# Mutating an antibody Fv against a phage gp6-like head-tail connector protein

The target was a phage gp6-like head-tail connector protein from unclassified Muribaculaceae.

Target sequence: MTDLERLRQQCRIDFEDPATDSLLLSLQRQGEAFVLSRVNRTREELVEIGGGEWPEDLRLAVLVFVADHYANPEGRERPNLTLEYLVRPYQRLTV

Starting heavy (HC) and light (LC) chains, each numbered sequentially: VH: QVQLVQSGAEVRKPGASTKVSCKASGYTFTNYDMHWVRQAPGQGLEWMGIILPKDGSTTYAQKLQGRVTMTRDTSTSTVYMELSSLRSEDTAVYYCARASPLQVFTSDPLDYWGQGTLVTVSS VL: QSVLTQPSSVSGTPGQRVTISCSGSSSNIGAHDVNWYQQLPGTAPKLLIYGDDERHSGVPDRFSGSKSGTSASLAISGLQSEDEADYYCAAQDDSLNAYVFGGGTKLTVL

Every structure and binding outcome here was computed, with no experimental measurement behind it.

## Mutant 1: HC L102N

HC Leu102, in CDR-H3, rested against target Arg43 and Glu44 and made backbone hydrogen bonds with Arg43 and Trp54. Mutation to asparagine was predicted to destabilize the complex, and the parent sequence was retained. The mutant could not be placed reliably on the target. Leucine's nonpolar side chain may have fitted the carbon stems of those charged residues better than a polar amide.

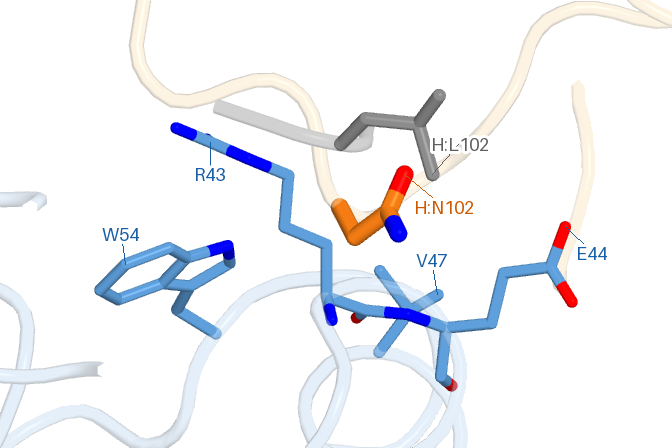
HC L102N overlaid on the parent's pose, with the old side chain gray, the new one orange, and target Arg43, Glu44, Val47 and Trp54 blue. Only one of the repeated predictions is pictured each time, with dashes for its possible hydrogen bonds; the discussion ignores those that don't recur across predictions.

## Mutant 2: HC Q103I

HC Gln103 touched target Glu32 and hydrogen-bonded to it. Isoleucine was predicted to boost binding and entered the parent sequence.

Ile103 lay against target Arg29, probably exploiting the nonpolar stretch of that long side chain. Nearby changes may also have mattered: HC Val104 gained a backbone hydrogen bond to target Gln28, and LC Glu54 replaced LC Asp52 as Arg29's salt-bridge partner, although LC Tyr50 lost its hydrogen bond to target Arg43.

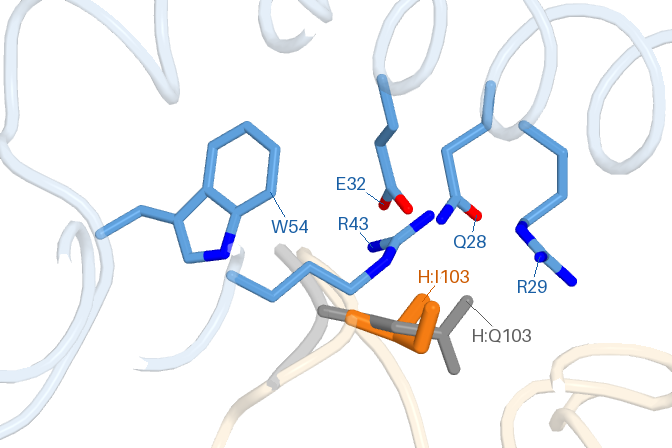
HC Q103I with target Gln28, Arg29, Glu32 and Arg43.

## Mutant 3: HC P53K

HC Pro53, in CDR-H2, had no consistent target contact. Lysine was predicted to leave binding about the same and was not kept. It formed a salt bridge with target Glu53 and a hydrogen bond to the Gly52 backbone. However, HC Pro101 lost contact with Glu53, perhaps offsetting the gain.

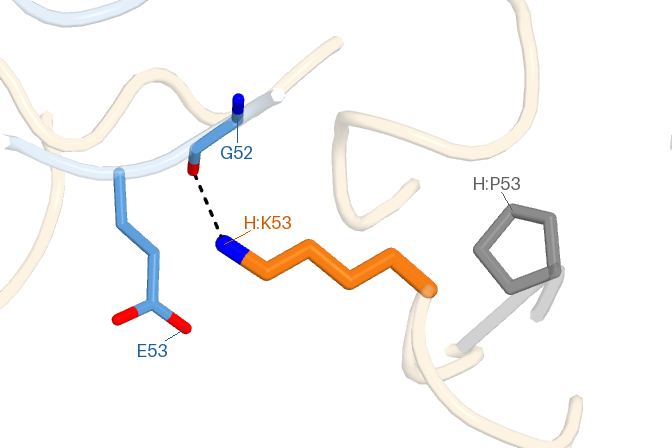
HC P53K with target Gly52 and Glu53, the parent overlaid on the mutant's pose.

## Mutant 4: LC D33F

LC Asp33, in CDR-L1, only grazed target Arg29. Phenylalanine was predicted to stabilize the complex greatly, and this mutant became the parent sequence.

The ring covered target Leu25, Gln28 and Arg29, while HC Thr106 gained packing against target Asp3. A broad, nonpolar side chain probably filled space along this helix face that the short aspartate had left empty.

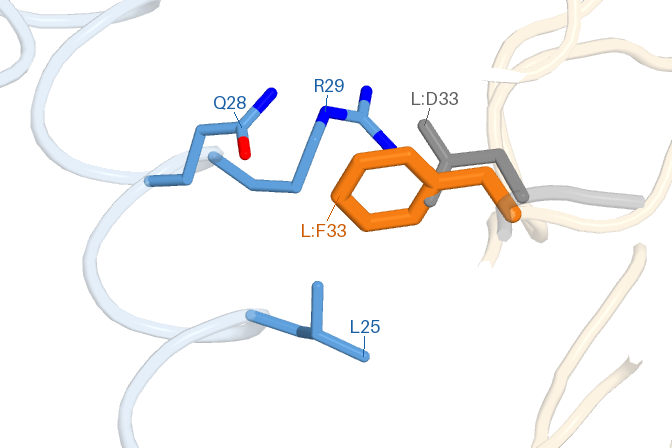
LC D33F with target Leu25, Gln28 and Arg29.

## Mutant 5: HC P53K

In the updated parent, HC Pro53 still lacked a steady partner. Lysine again made little predicted difference and was set aside. It reached the backbone of target Gly52 and paired with Glu53, this time with no loss elsewhere. The cost of stripping water from the charged groups may have cancelled their attraction.

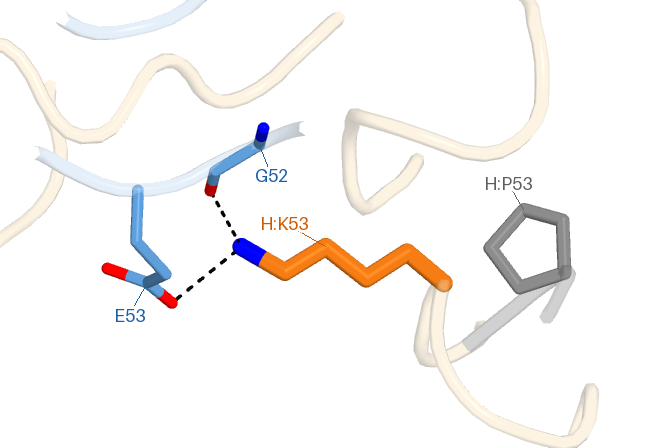
HC P53K beside target Gly52 and Glu53.

## Mutant 6: HC T28N

HC Thr28, in CDR-H1, brushed target Glu48. With asparagine, predicted stability was essentially unchanged, so threonine stayed. Asn28 made no lasting contact, suggesting that this peripheral position contributed little.

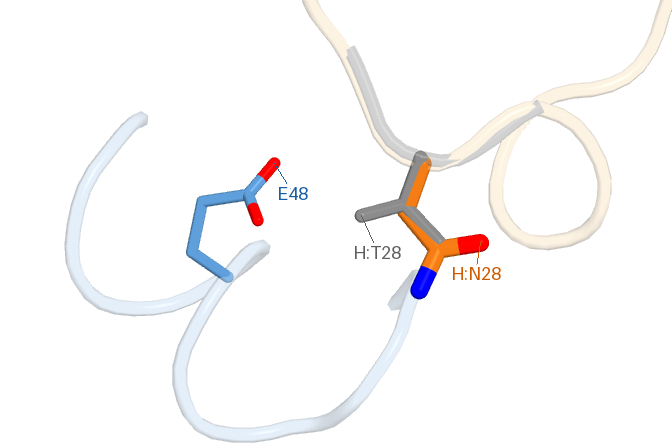
HC T28N with target Glu48.

## Mutant 7: HC P101V and V104F, LC G51D and D94N

HC Pro101 contacted target Val47 and Glu53. HC Val104 nestled among target Glu32, Trp54 and Arg59, with backbone hydrogen bonds to Gln28 and Glu32. LC Gly51 made a backbone hydrogen bond to target Arg29, and LC Asp94 touched target Thr2.

Together, the mutations were predicted to diminish binding severely and were discarded. No dependable binding pose emerged. Phenylalanine may have overcrowded the valine's site, but no single mutation could be blamed.

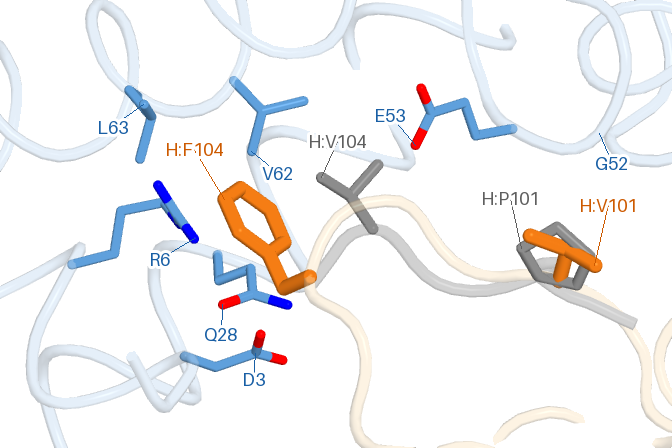
HC V104F and P101V with target residues including Gln28, Glu53, Val62 and Leu63.

## Mutant 8: HC Y32E

HC Tyr32 leaned on target Val47 and hydrogen-bonded to Glu48. Glutamate was predicted to destabilize the complex strongly, leaving the parent sequence in place.

The new carboxylate sat near target Glu53, and the binder shifted. Despite some new contacts elsewhere, HC Asn31 lost its packing against target Gly51 and Gly52, as did HC Phe105 against target Asp3. Repulsion from this acidic patch was the likely cause.

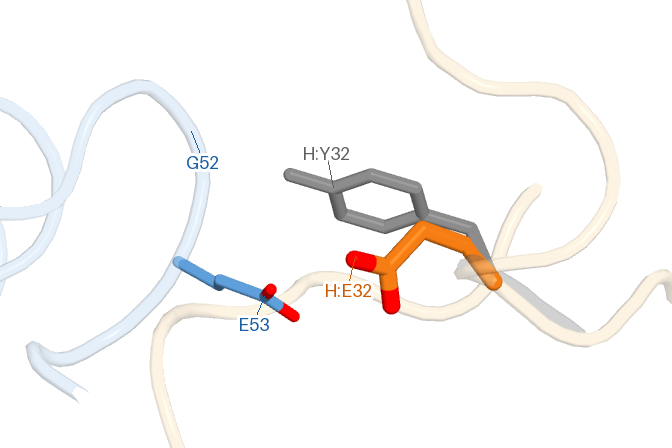
HC Y32E with target Gly52 and Glu53, the parent overlaid on the mutant's pose.

## Mutant 9: HC T28L and F105Y, LC F33T and D94L

HC Thr28 skimmed target Glu48, while HC Phe105 sat among target Asp3, Arg6, Gln28, Arg59 and Leu63. LC Phe33 covered target Leu25, Gln28 and Arg29, and LC Asp94 met target Thr2.

This set was predicted to diminish binding sharply and was dropped. Its placement was too uncertain to assign contacts. Removing the LC ring and burying a hydroxyl at HC 105 were both plausible costs, though neither was tested alone.

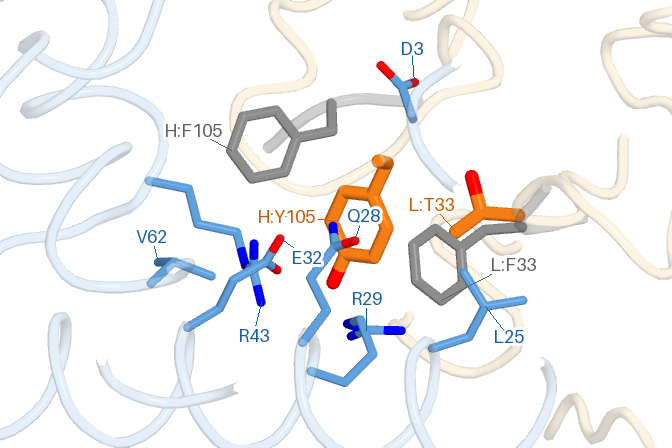
HC F105Y and LC F33T overlaid on the parent's pose, with target residues including Asp3, Leu25, Gln28 and Arg29.

## Mutant 10: LC H32N

LC His32 made glancing contact with target Asp3 and Leu25. Asparagine was predicted neither to boost nor to diminish binding appreciably, and histidine remained. Asn32 still grazed Leu25, so there was probably little interaction to lose.

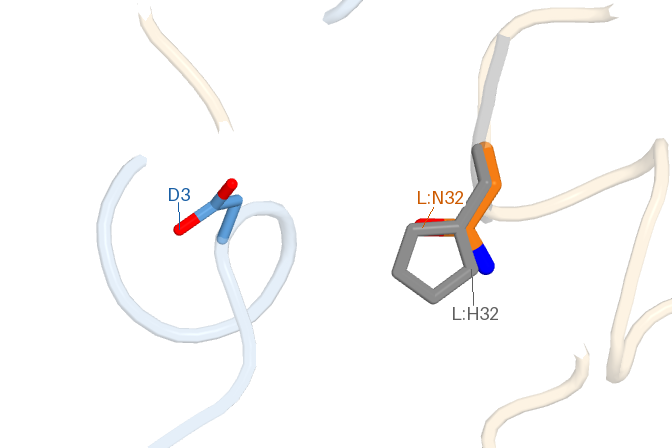
LC H32N with target Asp3.

## Mutant 11: HC T30N, N31Y, Y32F and P53K

HC Thr30 and Pro53 had no steady partners. HC Asn31 lay over target Gly51 and Gly52, and HC Tyr32 engaged target Val47 and Glu48. The combination was predicted to stabilize the complex, and all four mutations joined the parent sequence.

Tyr31 kept the glycine contacts and extended to target Glu48. Phe32 held Val47 but gave up the hydrogen bond to Glu48, Lys53 bonded to the Gly52 backbone, and Asn30 remained unengaged. LC Tyr50 also regained its hydrogen bond to target Arg43. Glycines leave backbone exposed for a ring to lie on, so Tyr31 plausibly helped, but its effect was not isolated.

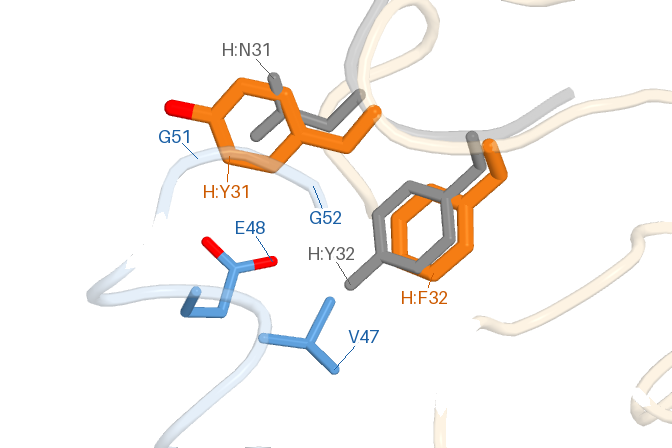
HC N31Y and Y32F with target Val47, Glu48, Gly51 and Gly52.

## Mutant 12: LC H56P

LC His56, in CDR-L2, made no persistent target contact. Proline left the complex about as stable in the prediction and was not adopted. It too stayed clear of the target, which likely explained the neutral result.

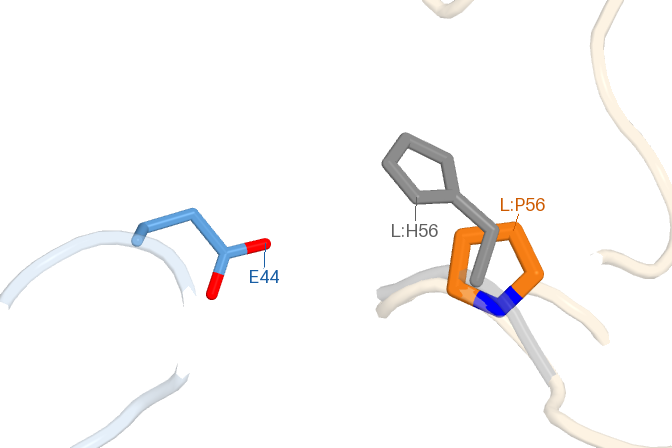
LC H56P with target Glu44.

## Mutant 13: HC Y31F, F32L and L102F, LC Y50K

HC Tyr31 covered target Glu48, Gly51 and Gly52, and HC Phe32 touched target Val47. HC Leu102 engaged target Arg43, Glu44 and Trp54, while LC Tyr50 pressed against Arg43 and hydrogen-bonded to it. The mutant was predicted to destabilize the complex greatly and was rejected.

Phe31 preserved the tyrosine's contacts, but Leu32 scarcely reached Val47. Phe102 met target Arg29 and Arg43, losing Glu44 and the backbone bond to Trp54, and HC Ile103 lost its packing. LC Lys50 found no partner. A disturbed CDR-H3 and a positive charge near Arg43 may both have contributed.

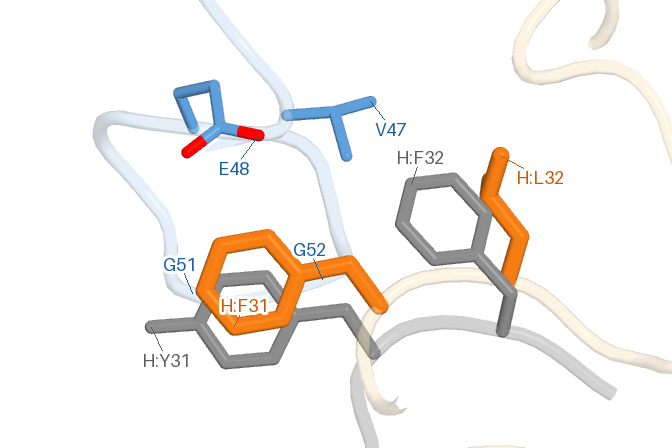
HC Y31F and F32L with target Val47, Glu48, Gly51 and Gly52.

## Mutant 14: HC Y31D, I103W and V104A, LC D94T

HC Tyr31 spanned target Glu48, Gly51 and Gly52, and HC Ile103 touched target Arg29 and Glu32. HC Val104 fitted among target Glu32, Trp54, Arg59 and Val62, while LC Asp94 just reached target Thr2. These mutations were predicted to diminish binding steeply, and none was kept.

Asp31 lost Glu48, and Ala104 lost packing against Glu32 and Val62. Trp103 added contact with target Arg43, but LC Glu54 lost its salt bridge to Arg29. Thr94 remained marginal. An underfilled site, a bulky tryptophan or an acid beside the acidic patch could each have hurt.

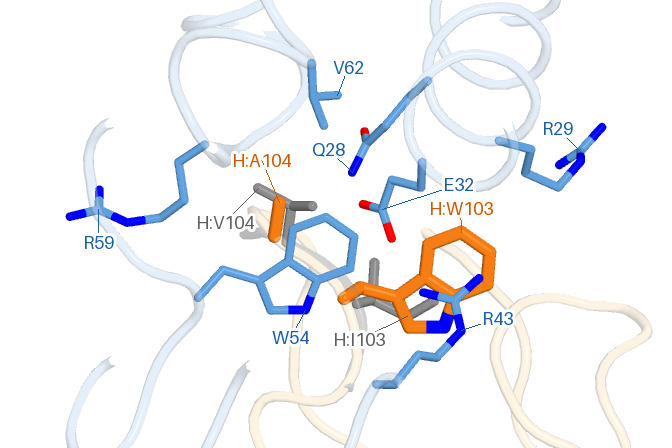
HC V104A and I103W with target residues including Arg29, Glu32, Arg43, Trp54 and Val62.

## Mutant 15: HC F32M

HC Phe32 rested on target Val47. Methionine had no clear effect on predicted binding, so the parent sequence stood. Met32 only brushed Val47, suggesting that close aromatic packing here was dispensable.

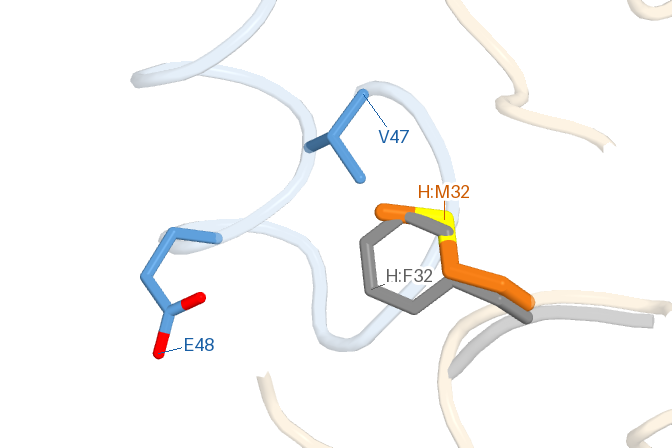
HC F32M with target Val47 and Glu48.

## The final design and what the target wants

Mutant 11 was the best design overall, predicted to bind far better than the start. It carried HC T30N, N31Y, Y32F, P53K and Q103I, plus LC D33F.

Final sequence: VH: QVQLVQSGAEVRKPGASTKVSCKASGYTFNYFDMHWVRQAPGQGLEWMGIILKKDGSTTYAQKLQGRVTMTRDTSTSTVYMELSSLRSEDTAVYYCARASPLIVFTSDPLDYWGQGTLVTVSS VL: QSVLTQPSSVSGTPGQRVTISCSGSSSNIGAHFVNWYQQLPGTAPKLLIYGDDERHSGVPDRFSGSKSGTSASLAISGLQSEDEADYYCAAQDDSLNAYVFGGGTKLTVL

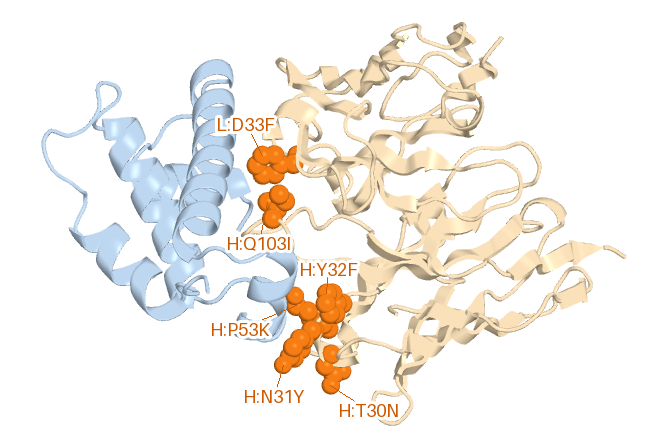
The final complex, with the target pale blue, the binder pale orange and side chains that differ from the start as orange spheres.

The predictions favored a nonpolar CDR-H3 core: HC Leu102 against target Arg43 and Glu44, Ile103 against Arg29, Val104 beside Trp54 and Val62, and Phe105 among Arg6, Gln28 and Leu63. They strongly favored phenylalanine at LC 33, over target Leu25, Gln28 and Arg29. Around this core, LC Tyr50 hydrogen-bonded to target Arg43, and the acidic LC Asp53 and Glu54 paired with the target's arginines. The favored CDR-H1 placed a ring at HC 31 over the target's glycines and an uncharged residue at HC 32.

The predictions argued against asparagine at HC 102 and negative charge at HC 32. Resizing the core residues also looked risky, although that evidence came only from combined mutations. Peripheral changes, even one that added a salt bridge, did little for predicted binding on their own.